# Shaping a nanobody against the amidase AmpD

Target, 1,6-anhydro-N-acetylmuramyl-L-alanine amidase AmpD from Pseudomonadota: MPIDQGWLEGARRLVSPNQDVRPEGEISLLVLHSISLPPGQFSGDAIERLFTNRLDAEAHPYFAAISGLRVSAHLLIRRDGGCVQFVPFTARAWHAGRSWWRDGQRWRRALNDFSVGIELEGMR

Starting nanobody: EVQLVESGGGLVQPGGSLRLSCTASGMKYPRYALGWYRQAPGNQRELAATISNRGITTYADSVKGRFTISRDKNTVYLQMNSLKPEDTAVYYCHLLELENIYNPTHYWGQGTQVTVSS

Computed backbone of the complex, before any changes:
């Protein structure tokens, strides 16, 4: 699939407000996450609602617990292969929090700054 | 190490009231939810009520309007009014600790018996 200004052309675009500028513009790491919301459930739009700050906190105790978190990923790949993009790859998504990575001979923190976050709908 | 200290169970007649409390300590992360689950003999453990660190509450349908969950810092309370025999169960304090949205950790108290008998 071609990429146009950071957007994957084959994906449904659902823009997340949970993004900002990459401080150095570097994109050098791909991070894969496994996600299901509520945990163990693989239907509905809870992930899309979470990443766009529209999660219904009253619908499930887990949603109440994570309500108010400002998080996102660049891309969600659903179990049926459907693809939703929330953040252009050129922007920073908020998927890794405080995190560490070894890049050859050094440790790097703040993975959000230089990575692309992809959520795979599936088991933990 | 996370620890949950429960109190407040007991025996009460139908229509009566009890107040449970649970104090949590040892959390590594500031975001956690507190709550109560209950388990009657022969049944699976089920949610009664939860409260998030932002004060968002969730109740099982079977207790709505009769139970009220509240929180003061790391202590959670469950006010149980209009108690019925079907509320008889072991009540477990529950803590859901969130490092991030991918790795929730569940902690359980030892349980306190609530018995509602006619």
């Amino acid at each position: 699939m071609p990429i146009d200004q950071g957007w994957l052309e084959g994906a449904r675009r659902l823009v997340s407000p949970n993004q900002d500028v990459r401080p150095e513009g570097e994109i050098s790491l791909l991070v894969l996450h496994s996600i299901s919301l509520p945990p163990g459930q693989f239907s509905g739009d809870a992930i899309e609602r979470l990443f766009t700050n529209r999660l219904d906190a009253e619908a499930h105790p887990y949603f109440a617990a994570i309500s108010g978190l400002r998080v996102s990923a660049h891309l969600l790949i659903r179990r049926d292969g459907g693809c939703v993009q929330f953040v252009p790859f050129t922007a920073r998504a908020w998927h890794a929090g405080r995190s560490w990575w070894r890049d050859g001979q050094r440790w790097r923190r703040a993975l959000n700054d230089f990575s692309v976050g992809i959520e795979l709908e599936g088991m933990r | 190490e996370v620890q949950l200290v429960e109190s407040g169970g007991g025996l009460v007649q139908p229509g009566g009231s009890l107040r449970l409390s649970c104090t949590a300590s040892g959390m590594k992360y500031p975001r956690y939810a507190l709550g109560w689950y209950r388990q009657a003999p022969g049944n699976q453990r089920e949610l009664a009520a939860t409260i998030s660190n932002r004060g968002i509450t969730t109740y099982a349908d079977s207790v709505k309007g009769r139970f009220t969950i509240s929180r003061d810092k790391n202590t959670v309370y469950l006010q149980m009014n209009s108690l019925k025999p079907e509320d008889t169960a072991v009540y477990y304090c529950h803590l859901l600790e969130l490092e991030n949205i991918y790795n929730p950790t569940h902690y359980w108290g030892q349980g306190t018996q609530v018995t509602v008998s006619s």

The target site includes a helical patch (P61, Y62, A64, A65, I66), neighbouring loops, and strands carrying H33, I35 and E119. Both chains are numbered sequentially, without an antibody scheme.

All structures and binding effects here are computed, and none is measured. Each trial alters the template, the best design so far, and is compared with it.

## L98->V and P104->H

True or false: with L98->V and P104->H in CDR3, the binder no longer binds as well.

Prediction: False; it binds far better, and this becomes the template.

The smaller valine keeps the target's Y62 and I66 but gives up A65. Histidine, like proline, touches target Y62 and also reaches P39, perhaps through its broader ring. Neither change can be credited alone.

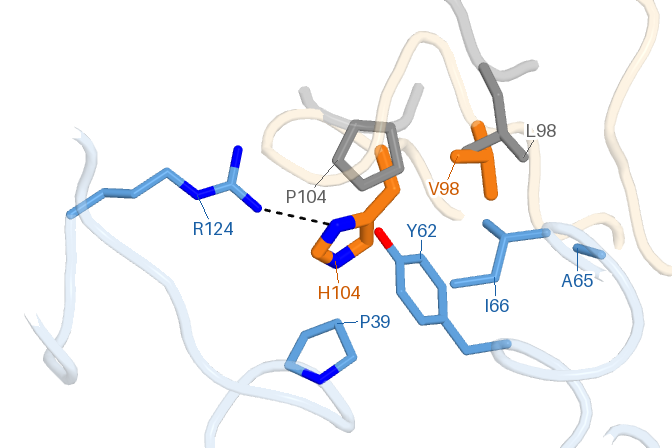
L98->V and P104->H near target P39, Y62, A65 and I66, with old side chains gray, new ones orange and target residues blue. Only one of the repeated predictions is pictured each time, with dashes for its possible hydrogen bonds; the text goes by what most predictions agree on, which may be fewer bonds.

## R31->K

How would R31->K in CDR1 change the interaction?

Prediction: It would weaken it greatly.

Arginine lies against target L69 and hydrogen-bonds to the backbone of S67. Lysine yields no reliable pose, suggesting that positive charge alone is insufficient here.

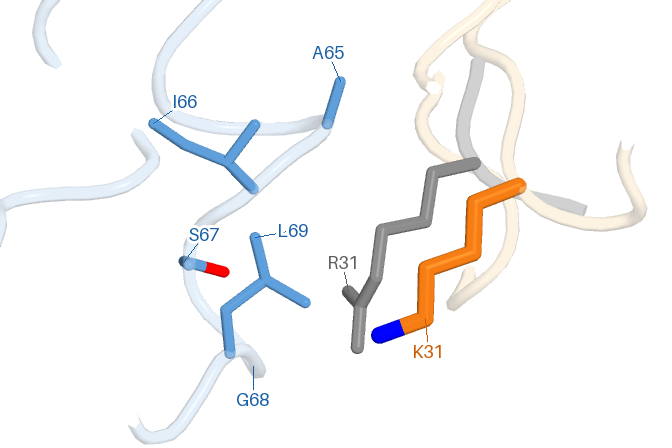
R31->K beside target S67 and L69.

## Y102->D

What happens to binding when CDR3 carries Y102->D?

Prediction: It probably deteriorates sharply.

Tyrosine rests against target H33, I35 and E119 and hydrogen-bonds to E119. Aspartate, which cannot be placed with confidence, likely loses that packing and repels the glutamate.

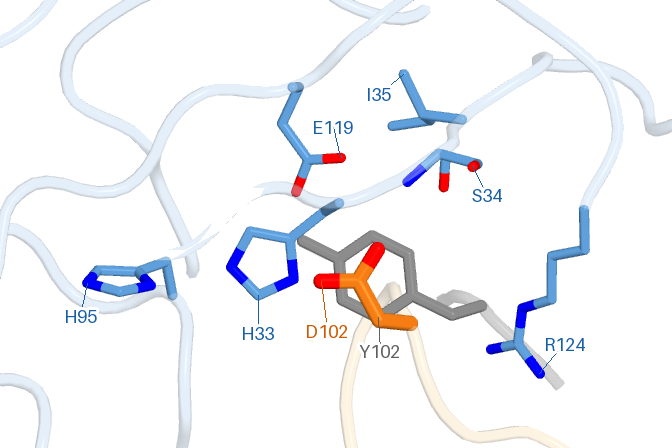
Y102->D with target H33, I35 and E119.

## R31->Y and T58->R

How do R31->Y and, in CDR2, T58->R affect the thermodynamic favourability of binding?

Prediction: It goes down.

Tyrosine trades the bond to target S67 for packing on I66, keeping L69. Arginine retains threonine's contact with target P61, adding H60 and a hydrogen bond to the E58 backbone. Elsewhere, binder I101 loses its backbone bond to target Y62, and binder I56 leaves target E58. These losses may outweigh the gains.

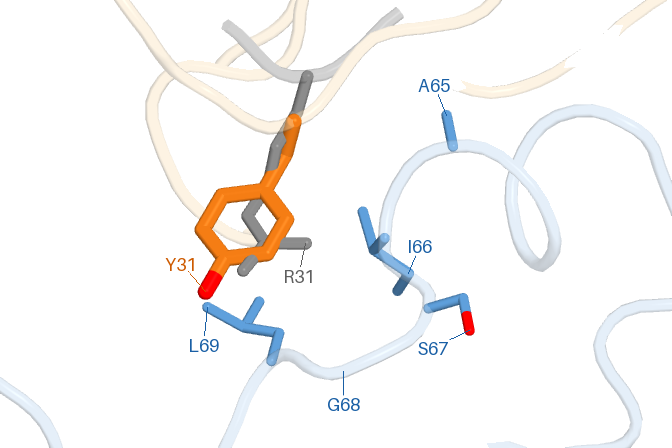
R31->Y beside target I66, S67 and L69.

## I101->L

If we swap in I101->L in CDR3, does the binder hold on any differently?

Prediction: Yes, it loses much of its hold.

Isoleucine nestles against target L50 and V71, with its backbone bonded to Y62. Leucine is similarly hydrophobic but gives no dependable pose, so branching probably matters.

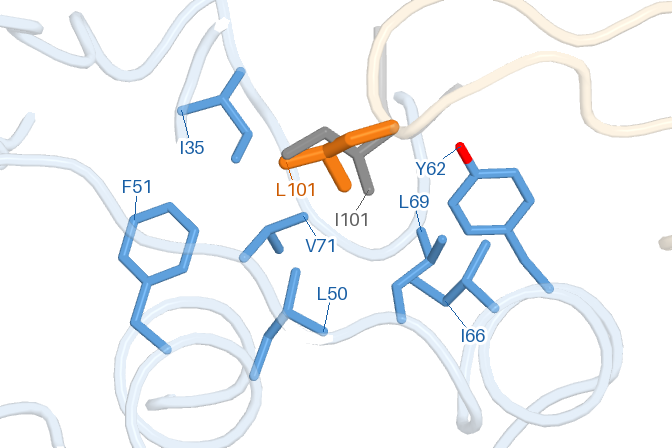
I101->L among target L50, Y62 and V71.

## H104->F

True or false: with H104->F, the binder no longer binds as well.

Prediction: False; it binds about as well, and the template stays.

Both rings contact target P39 and Y62, suggesting that a flat surface matters more here than histidine's polar atoms.

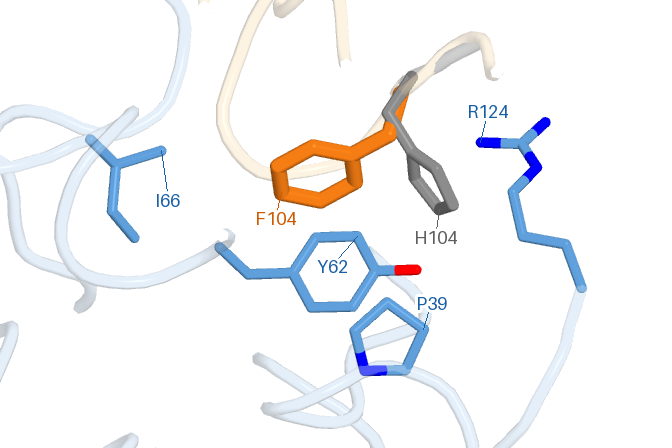
H104->F near target P39 and Y62.

## T57->V

How would T57->V in CDR2 change the interaction?

Prediction: It likely wouldn't change it, so threonine stays.

Threonine only grazes target E58, and valine makes no lasting contact. Binder R31 loses its bond to target S67 without evident cost.

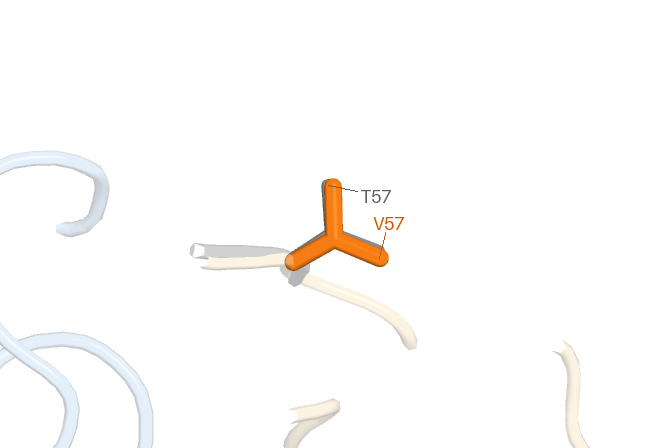
T57->V, with no target residue close enough to be drawn.

## Y102->R and N103->D

What happens to binding when CDR3 carries Y102->R and N103->D?

Prediction: It probably deteriorates.

Arginine forms a salt bridge with target E119 and hydrogen-bonds to H33 and the H95 backbone, but loses tyrosine's packing on I35 and E119. Binder position 103 merely shifts from brushing target R124 to brushing Y62. The new polar bonds may not repay the cost of shedding water, though either change could be responsible.

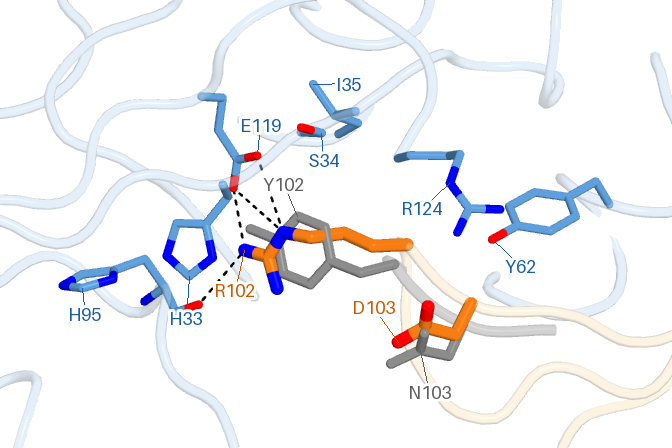
Y102->R and N103->D near target H33, H95, E119 and R124.

## S52->K and L96->V

How do S52->K in CDR2 and L96->V in CDR3 affect the favourability of binding?

Prediction: It drops steeply.

Serine sits against target A64 and hydrogen-bonds to its backbone, while leucine touches target Y62. The variant has no trustworthy pose. Lysine may crowd the helix, or valine may fall short of it.

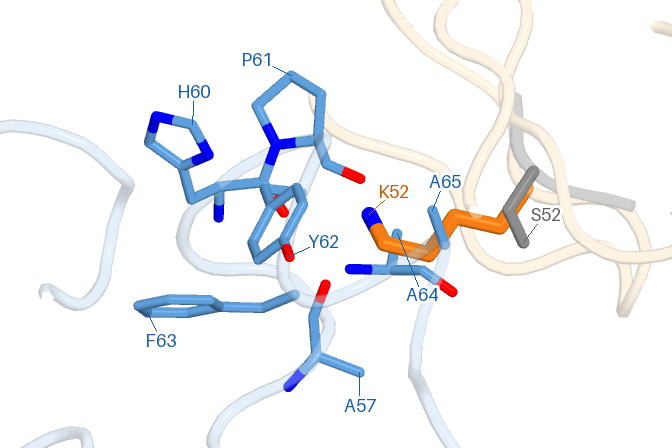
S52->K near target A64, with the variant laid onto the earlier design's pose.

## I56->V and Y102->F

If we swap in I56->V in CDR2 and Y102->F, does the binder hold on any differently?

Prediction: Yes, its grip is far weaker.

Isoleucine covers target A57, E58 and A64, and valine offers less surface. Phenylalanine lacks a hydroxyl to bond with target E119. With no reliable pose, the two effects remain entangled.

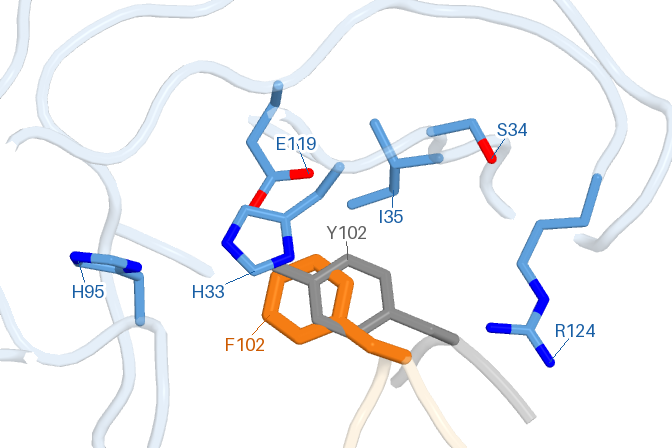
Y102->F with target H33, I35 and E119.

## I56->R and N100->G

True or false: with I56->R and, in CDR3, N100->G, the binder no longer binds as well.

Prediction: True; it binds far less well.

Arginine brings bulk and charge to where isoleucine meets the target's A57 and A64. Asparagine scarcely touches target Y62, but glycine could loosen the loop. No convincing pose emerges to distinguish these explanations.

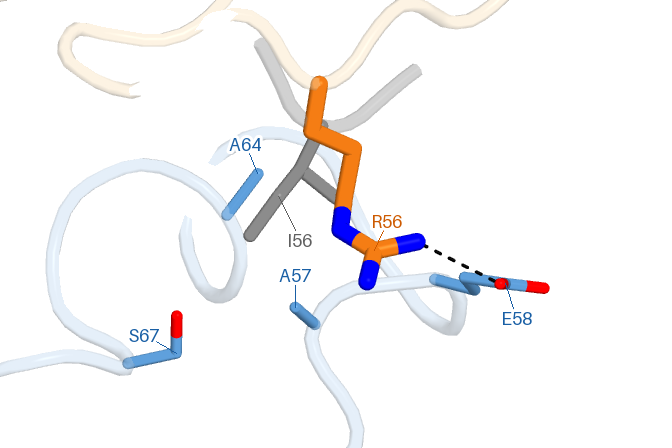
I56->R near target A57, E58 and A64.

## L96->K and V98->A

How would L96->K and V98->A change the interaction?

Prediction: They would weaken it greatly.

Both template residues lean on target Y62, and valine also meets I66. Adding charge and trimming a side chain plausibly spoils this hydrophobic contact, though the variant's pose is uncertain.

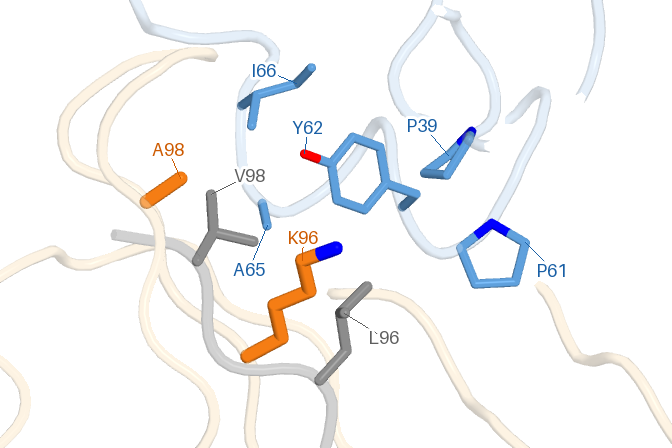
L96->K and V98->A near target Y62 and I66.

## V98->I and H104->V

What happens to binding with V98->I and H104->V?

Prediction: It probably deteriorates.

Isoleucine keeps target I66 but exchanges Y62 for A65. Valine at 104 keeps target Y62 but misses P39. Binder A33 and T58 also leave target P61, suggesting a subtly shifted fit.

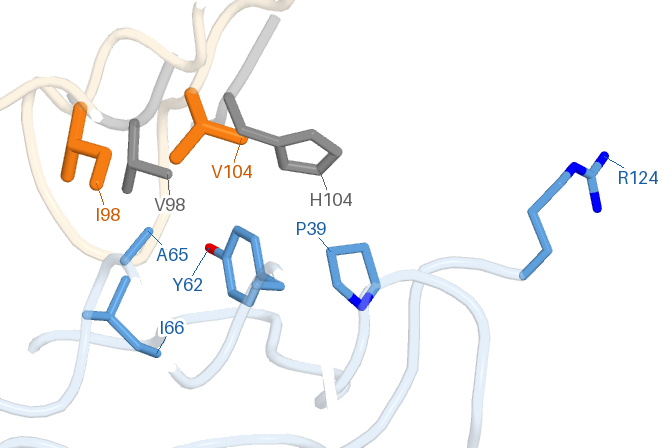
V98->I and H104->V near target P39, Y62, A65 and I66.

## S52->Y and I101->F

How do S52->Y and I101->F affect the favourability of binding?

Prediction: It falls a long way.

Large rings replace the serine against target A64 and the isoleucine against target L50 and V71. Either may be too bulky, and no credible pose results.

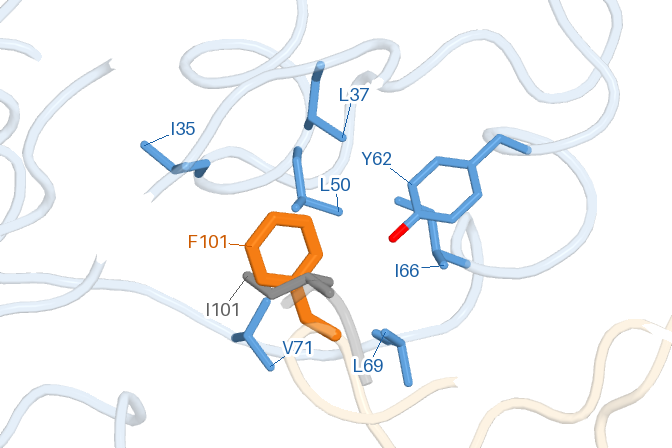
I101->F among target L50, Y62 and V71.

## Y102->F

If we swap in Y102->F alone, does the binder hold on any differently?

Prediction: Yes, it holds far more weakly.

Removing only the hydroxyl leaves no dependable pose, which points to the hydrogen bond with target E119 as important. This change could by itself explain the earlier result with I56->V.

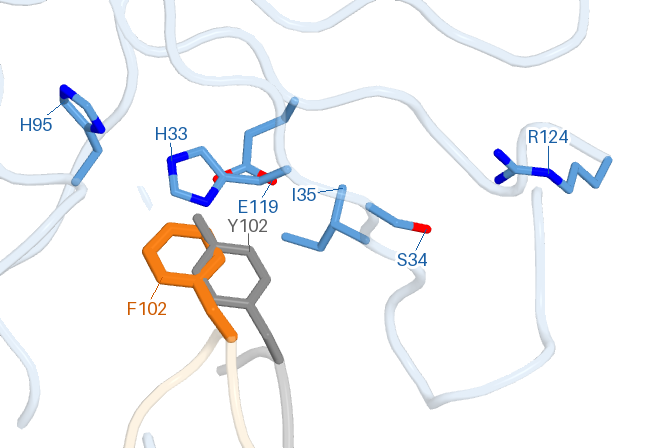
Y102->F beside target H33, I35 and E119.

## T58->V

True or false: with T58->V, the binder no longer binds as well.

Prediction: False; it binds better, and this becomes the template.

Valine keeps threonine's contact with target P61 and adds target E58 and H60, although binder A33 leaves P61. Replacing a hydroxyl with a methyl probably suits the nonpolar surface around the proline.

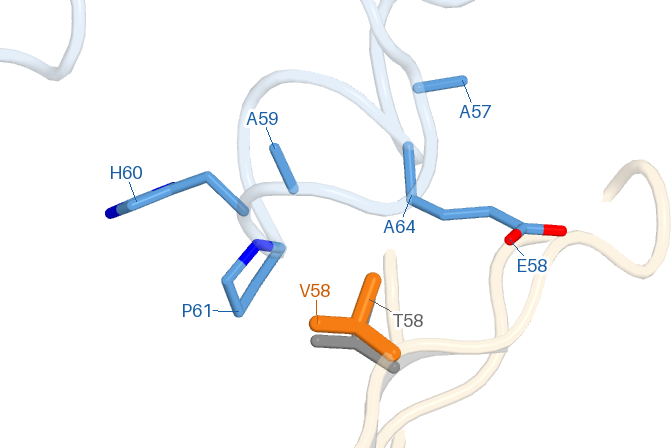
T58->V near target E58, H60 and P61.

## R31->Y and Y102->H

How would R31->Y and Y102->H change the interaction?

Prediction: They would strengthen it, and both are carried forward.

Tyrosine at 31 again gives up the bond to target S67 while packing on I66 and L69. Histidine preserves the old ring's contacts with target H33 and E119, including the hydrogen bond to E119. Binder A33 and L96 gain target A65. The tighter packing may explain the improvement, but neither change is tested alone.

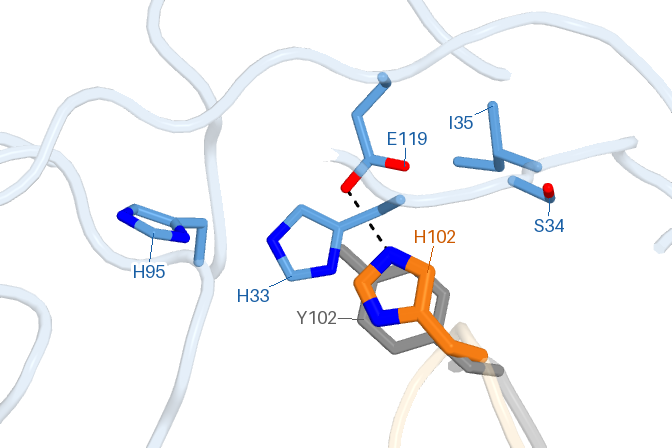
Y102->H with target H33 and E119.

## What this target wants

The best design overall: EVQLVESGGGLVQPGGSLRLSCTASGMKYPYYALGWYRQAPGNQRELAATISNRGITVYADSVKGRFTISRDKNTVYLQMNSLKPEDTAVYYCHLLEVENIHNHTHYWGQGTQVTVSS

It carries R31->Y, T58->V, L98->V, Y102->H and P104->H. Its modelled interface is confident, and it is predicted to bind far better than the start.

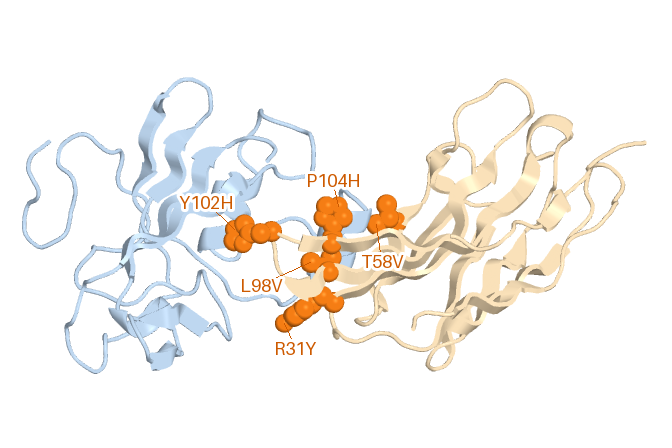
The final complex, with the target pale blue, the binder pale orange and side chains that differ from the start as orange spheres.

The predictions favor hydrophobic cover for the target's helical patch: binder V58 against P61, L96 and V98 against Y62, and Y31 against I66 and L69. They favor isoleucine at binder 101, against target L50, F51 and V71, and a histidine or phenylalanine ring at 104, spanning target P39 and Y62.

At binder 102, they favor a ring that can donate a hydrogen bond to target E119, as tyrosine and histidine can. They also support keeping the small S52 and the hydrophobic I56 against target A64, although those positions change only in pairs.

The predictions argue against lysine at binder 31, leucine at 101, and aspartate or phenylalanine at 102. Every variant that introduces lysine or arginine is predicted to bind less well, even when it gains a salt bridge, so fitted packing looks more promising than added charge.